The target was an archaeal metallochaperone: MEERKVKLRIYGMTCDDCVRTVSRGLKNQEGVRDVKVSLKDGIGEVEFDPTKVSPEGLLKNKVFEKPSHYKATLMEQ

The starting nanobody, numbered sequentially along the chain, was: QLQLVESGGGLVQAGGSMRLSCAASRNIEFFTVGWHRQAPGKQRELVAKIHFDDTDYADSVKGRFTISRDNTKNTVYLQMNSLKVEDTAVYYCAAHDHITGREYWGQGTQVTVSS

Predicted starting complex, target first:
Amino acid sequence: MEERKVKLRIYGMTCDDCVRTVSRGLKNQEGVRDVKVSLKDGIGEVEFDPTKVSPEGLLKNKVFEKPSHYKATLMEQ
Amino acid sequence: QLQLVESGGGLVQAGGSMRLSCAASRNIEFFTVGWHRQAPGKQRELVAKIHFDDTDYADSVKGRFTISRDNTKNTVYLQMNSLKVEDTAVYYCAAHDHITGREYWGQGTQVTVSS
């Protein structure tokens, strides 16, 4: 089982419900194993199977899709 | 759009039980869904809310009311036990979509608790 981890910069989260919403949206995506979201830092750490989803594919999650007010970008490591 | 339809209200004796239902016209898995109530001449107040598995209750109903959801039916329930005359109010279902920021309300259902 292949696994990779990336960090996302996540904009638009202002409360714990926002964190839960983004976390669940990412966790529901095929290939995603684990999600840890920090409201304070605006960062999501996503562990995933790179044979099923790419980092760019994480950004296309419907939680970031219009008309959502959440947006994400890939962070350089 | 989202439609919310409440049902289950009516007249009940003090000490009795009643279950309210809030049926949504589409999937509400990601929404915070809550029950609010408003008695005549009073401000509307949150009674209970649920978001995924996280629940929260007003102190006045804690231990007596239970909110739950069945996502396969797009329905949220409020089980009200040990009802008191002071629980008499119009009960409204509300849903907040955290993705879009939109909020939706039902028309309300009357609950009357007689002594």

All structures and binding outcomes here were predicted by a model, and nothing was measured at the bench.

## Variant 1: F31A

F31A, in the nanobody's CDR1, gave a poorer predicted binder than the starting design. Phe31 had no steady contact with the target, yet with alanine there the nanobody could not be placed with confidence. The ring may have supported the shape of its own loop, though the contacts could not establish that. The starting design remained the incumbent.

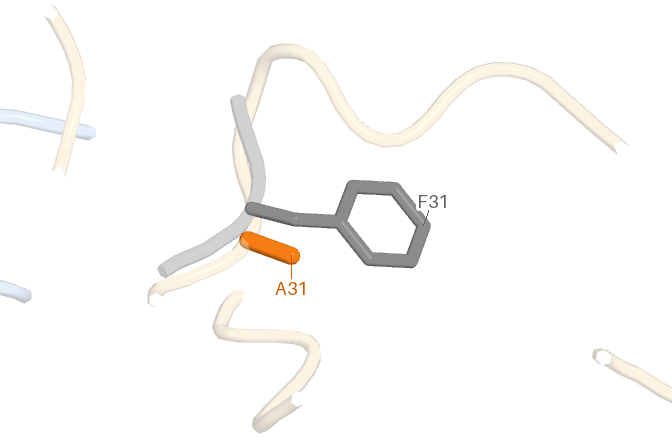
F31A is shown with the old side chain gray and the new one orange; target residues, blue in close-ups, are too distant to appear here. The close-ups each come from a single predicted structure, whose polar contacts are dashed; some don't hold up in repeat predictions, and the text doesn't count them.

## Variant 2: F52I

Predicted binding was poorer with F52I, in CDR2. The binder's Phe52 had rested against Arg20, Thr21 and Arg24 on a target helix, and with isoleucine no reliable arrangement emerged. Isoleucine is hydrophobic too, but branched rather than flat, which suggested that greasiness alone was not enough.

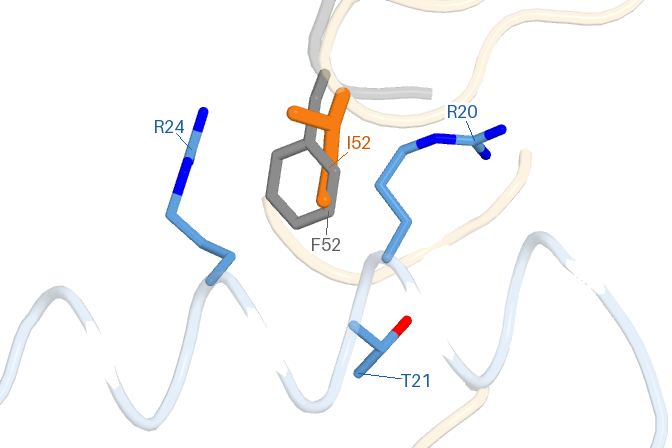
F52I is shown beside the target's Arg20, Thr21 and Arg24.

## Variant 3: F52D

At the same position, F52D made a far poorer predicted binder. In principle, aspartate could pair with the target's Arg20 or Arg24, but the model found no convincing complex. A short, charged side chain probably could not replace the broad surface that the ring had laid across those arginines and Thr21.

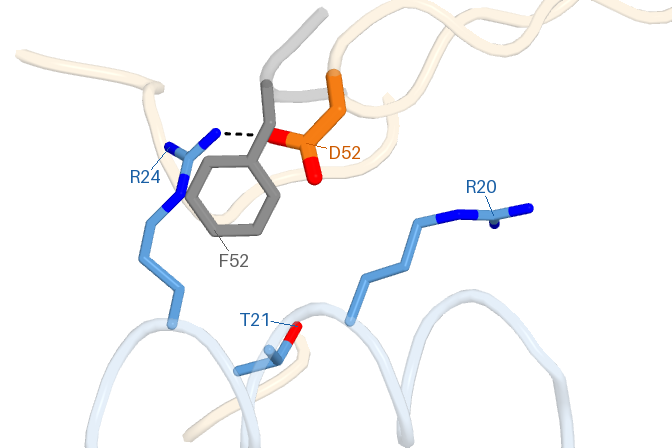
F52D appears with target residues Arg20, Thr21 and Arg24.

## Variant 4: G101Q

G101Q, in CDR3, produced a better predicted binder and became the incumbent. The binder's Gly101 had only grazed His69 in a target loop, whereas glutamine packed against it. The likely benefit was that a side chain now filled space glycine could not reach, while remaining polar enough to sit comfortably near water.

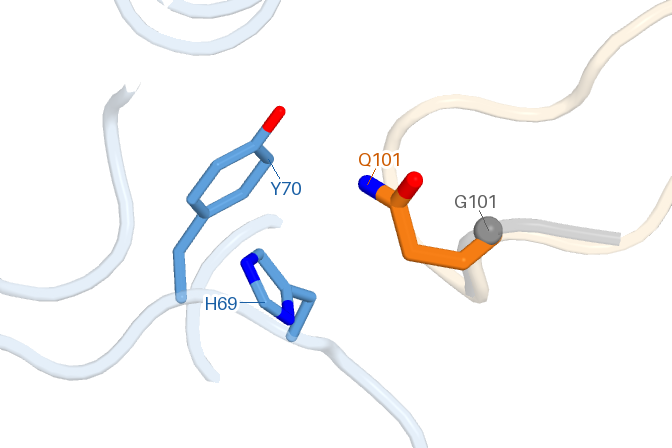
G101Q is drawn with the target's His69 and Tyr70.

## Variant 5: D54Y

Adding D54Y in CDR2 made the design a better predicted binder. The binder's Asp54 had both packed against target Arg20 and formed a salt bridge with it, and tyrosine kept only the packing. Nearby, the binder's His51 lost its hydrogen bond to Arg20 and lay against it instead.

The lost polar contacts did not explain a gain. One possibility was that stripping water from the charged aspartate had cost more than its salt bridge repaid. The incumbent now carried G101Q and D54Y.

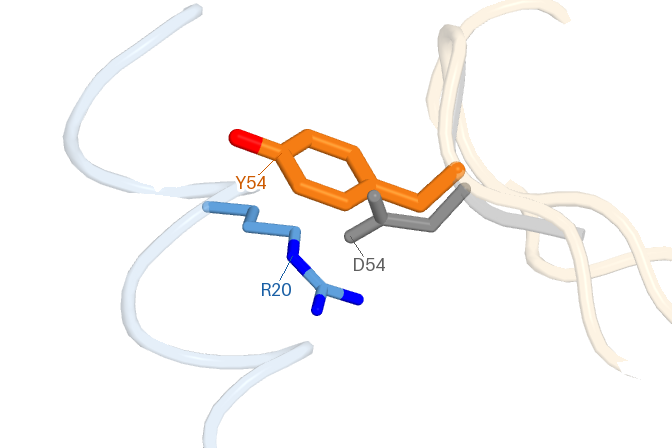
D54Y is shown next to target Arg20.

## Variant 6: F30H

The CDR1 change F30H yielded a poorer predicted binder and was dropped. In the incumbent, Phe30 lay against the target's Arg24, Gly25 and Lys62, but histidine merely brushed target Thr21. The smaller, more polar ring seemed less suited to covering that patch, and new packing between the binder's Ile99 and target Tyr70 did not make up the difference.

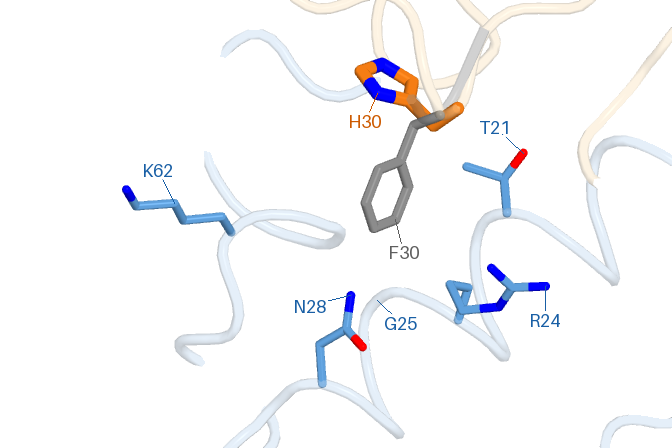
F30H appears among target residues Thr21, Arg24, Gly25, Asn28 and Lys62.

## Variant 7: F52M

With F52M, the nanobody was a much poorer predicted binder than the incumbent. Methionine still reached the target's Arg20 and Arg24 but lost phenylalanine's contact with Thr21. Elsewhere, binder His51 regained its hydrogen bond to target Arg20, and binder Ile99 picked up target Tyr70. Even so, a flexible chain was apparently no substitute for a rigid, flat ring.

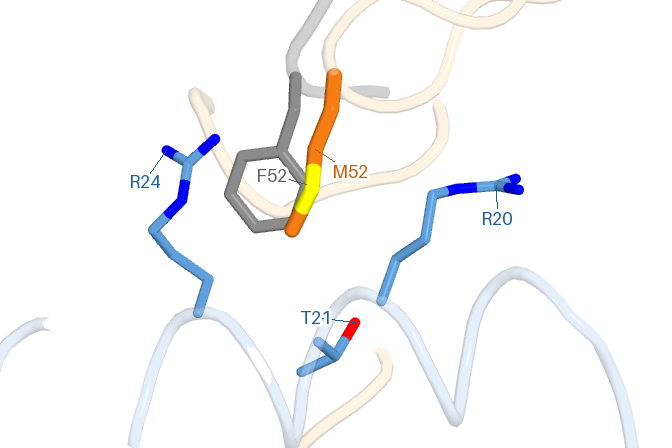
F52M is drawn against the target's Arg20, Thr21 and Arg24.

## Variant 8: H98Y

In CDR3, H98Y led to a poorer predicted binder. The binder's His98 had packed against target Asp17 and Thr21 and made a backbone hydrogen bond with target Tyr70. Tyrosine kept all of this, adding contact with target Cys15 and a hydrogen bond to Asp17, while binder His51 lost its packing against target Arg20. The larger ring may have disturbed its neighbours, but the contacts gave no clear explanation. His98 was retained.

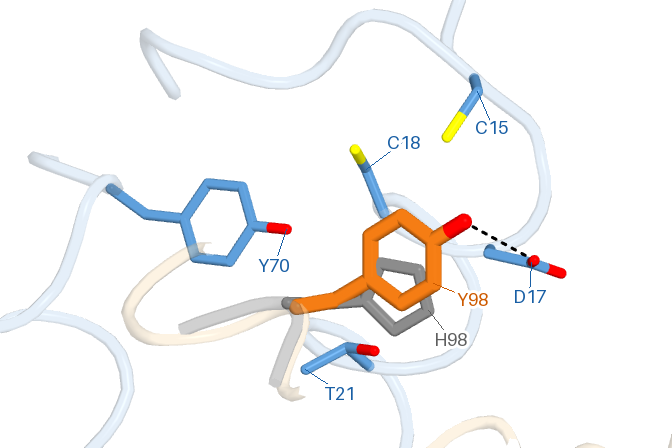
H98Y is shown with target residues Cys15, Asp17, Cys18, Thr21 and Tyr70.

## Variant 9: H51Q

H51Q, in CDR2, gave a better predicted binder. Like histidine, glutamine packed against the target's Asp17 and Arg20 and hydrogen-bonded to Thr21, but it also formed a hydrogen bond to the backbone of Asp17. Its flexible, neutral amide plausibly suited the spacing of these partners on the helix. The change joined G101Q and D54Y in the incumbent.

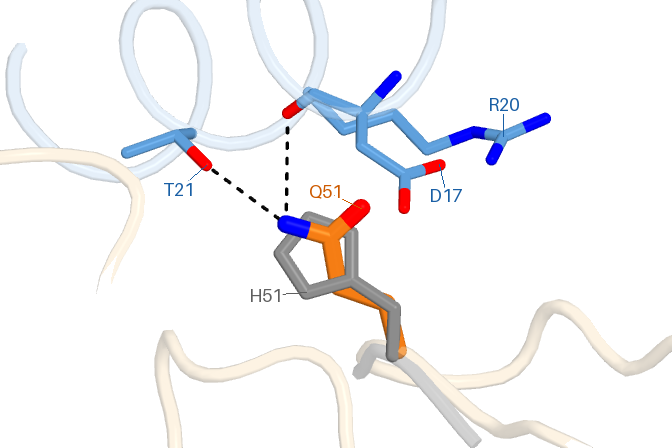
H51Q appears beside the target's Asp17, Arg20 and Thr21.

## Variant 10: F52H

F52H turned this incumbent into a far poorer predicted binder. Where Phe52 had covered the target's Arg20, Thr21 and Arg24, histidine left the model without a dependable binding position. Histidine is flat and aromatic, so its smaller size or greater polarity was the probable difficulty.

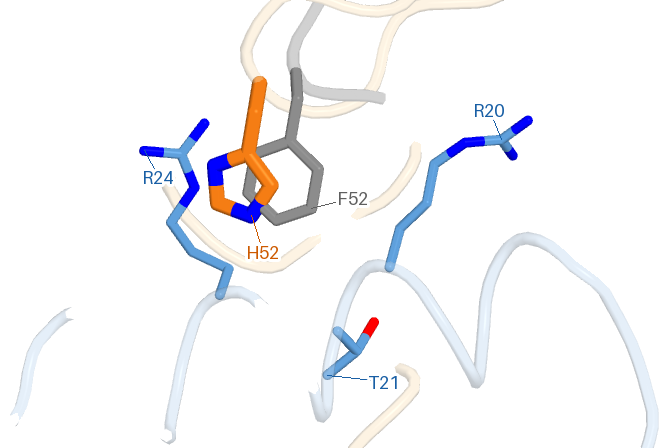
F52H is shown with Arg20, Thr21 and Arg24 of the target.

## Variant 11: Y54N

Y54N, in CDR2, left predicted binding essentially unchanged, and the incumbent kept Tyr54. Asparagine preserved the packing against target Arg20 and added a hydrogen bond to it. Since a small amide did about as well as a large ring, the earlier gain at this position may have owed more to removing aspartate's charge than to adding aromatic surface.

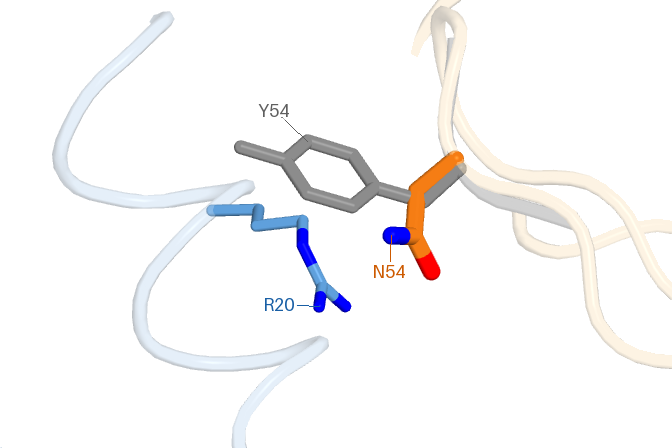
Y54N is drawn alongside target Arg20.

## Variant 12: Q51E

The Q51E variant was a much poorer predicted binder. The binder's Gln51 had hydrogen-bonded to target Thr21 and the backbone of target Asp17; with glutamate, no trustworthy complex was found. Glutamate has nearly the same shape, but its charged side chain cannot donate a hydrogen bond. That loss, repulsion from Asp17, or both could have accounted for the result.

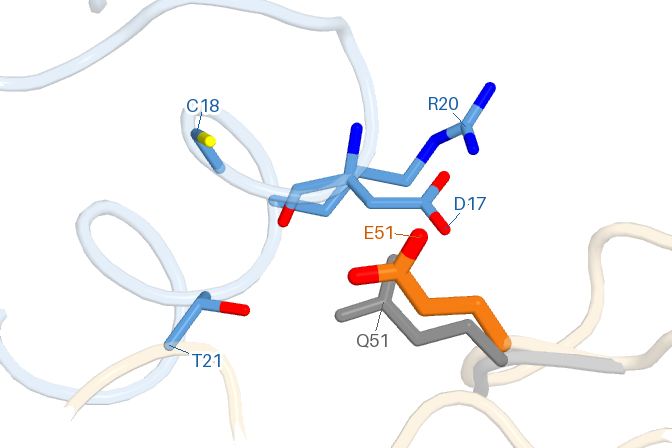
Q51E is overlaid on the incumbent's pose, with target residues Asp17, Cys18, Arg20 and Thr21.

## Variant 13: F31A

F31A, now made in the incumbent with three changes, again gave a poorer predicted binder. Neither phenylalanine nor alanine touched the target consistently, but the binder's Ile99, in CDR3, lost its packing against target Thr21 and Val63. This fitted an indirect role for Phe31, perhaps in holding the binding loops in position.

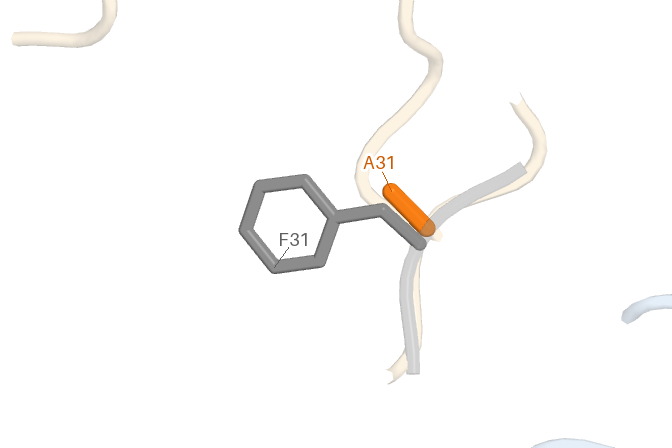
F31A is shown with no target residue near enough to be drawn.

## Variant 14: F52Y

F52Y, which added just a hydroxyl group, made a far poorer predicted binder. Tyrosine touched the same target residues as phenylalanine: Arg20, Thr21 and Arg24. The binder even gained a salt bridge from Lys49 to target Asp17 and packing from Thr100 to target Pro67. These contacts did not explain the drop, although the hydroxyl may have been costly to accommodate.

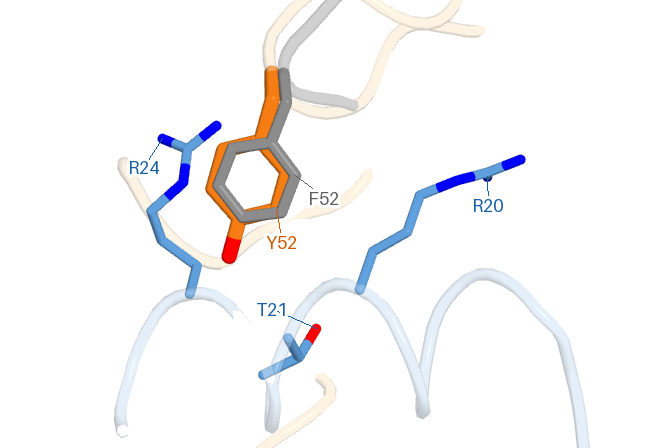
F52Y appears against the target's Arg20, Thr21 and Arg24.

## Variant 15: F52Q

With F52Q, predicted binding was much poorer. The ring that had spanned the target's Arg20, Thr21 and Arg24 was gone, and the nanobody's placement became uncertain. Glutamine had suited the hydrogen-bonding site at binder position 51, but the position next door seemed to need a nonpolar face.

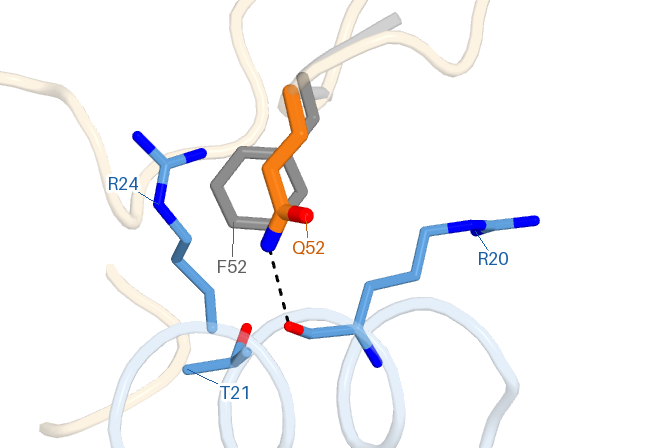
F52Q is drawn with target residues Arg20, Thr21 and Arg24.

## Variant 16: F52D

Repeated in the current incumbent, F52D once more produced a far poorer predicted binder. Phenylalanine's packing against the target's Arg20, Thr21 and Arg24 gave way to no credible arrangement. The changes gathered elsewhere had evidently not made this ring dispensable, and the incumbent stood.

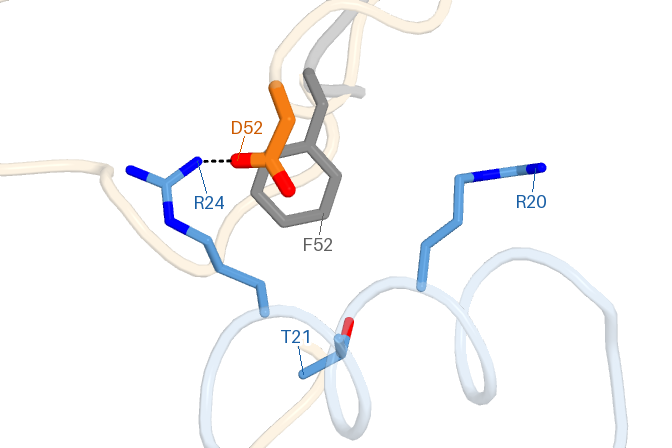
F52D is shown beside Arg20, Thr21 and Arg24 of the target.

## The resulting design

The best design overall carried H51Q, D54Y and G101Q: QLQLVESGGGLVQAGGSMRLSCAASRNIEFFTVGWHRQAPGKQRELVAKIQFDYTDYADSVKGRFTISRDNTKNTVYLQMNSLKVEDTAVYYCAAHDHITQREYWGQGTQVTVSS

It was a far better predicted binder than the starting nanobody, and its interface was modelled with moderate confidence.

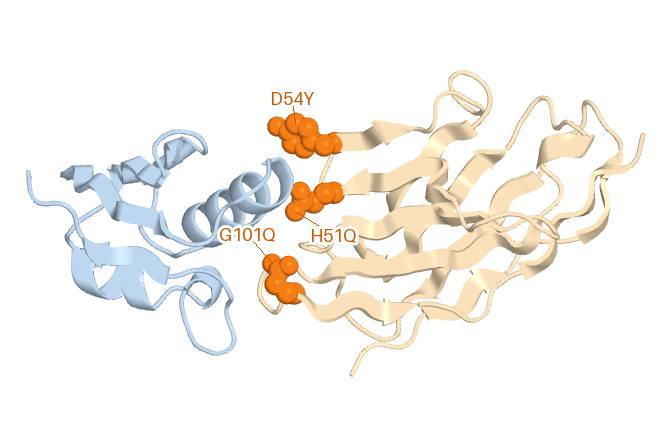
The whole final complex is shown with the target pale blue, the binder pale orange and the side chains that differ from the start as orange spheres.

What the predictions favored, above all, was a close fit to the target helix bearing Asp17, Arg20, Thr21 and Arg24. At binder position 52 that meant phenylalanine, since every replacement tried was poorer, even tyrosine. The binder's Phe30 extended the coverage to target Gly25 and was preferred to histidine. Position 51 did best with a neutral glutamine, hydrogen-bonded to target Thr21 and the Asp17 backbone. At position 54, facing target Arg20, uncharged tyrosine and asparagine served about equally.

CDR3 linked that helix to a target loop. The binder's His98, preferred to tyrosine, touched target Asp17, Thr21 and Tyr70, and its Gln101, preferred to glycine, rested on target His69. The binder's Ile99 packed against target Thr21, Val63 and Ser68 and bonded backbone to backbone with His69, while its Thr32, in CDR1, hydrogen-bonded to target Asp17. Neither Ile99 nor Thr32 was varied, so the preferences there remained untested.

The predictions argued against acidic side chains at binder positions 51, 52 and 54, despite the target's nearby arginines, and against trimming the binder's Phe31 to alanine, even though it made no steady contact with the target.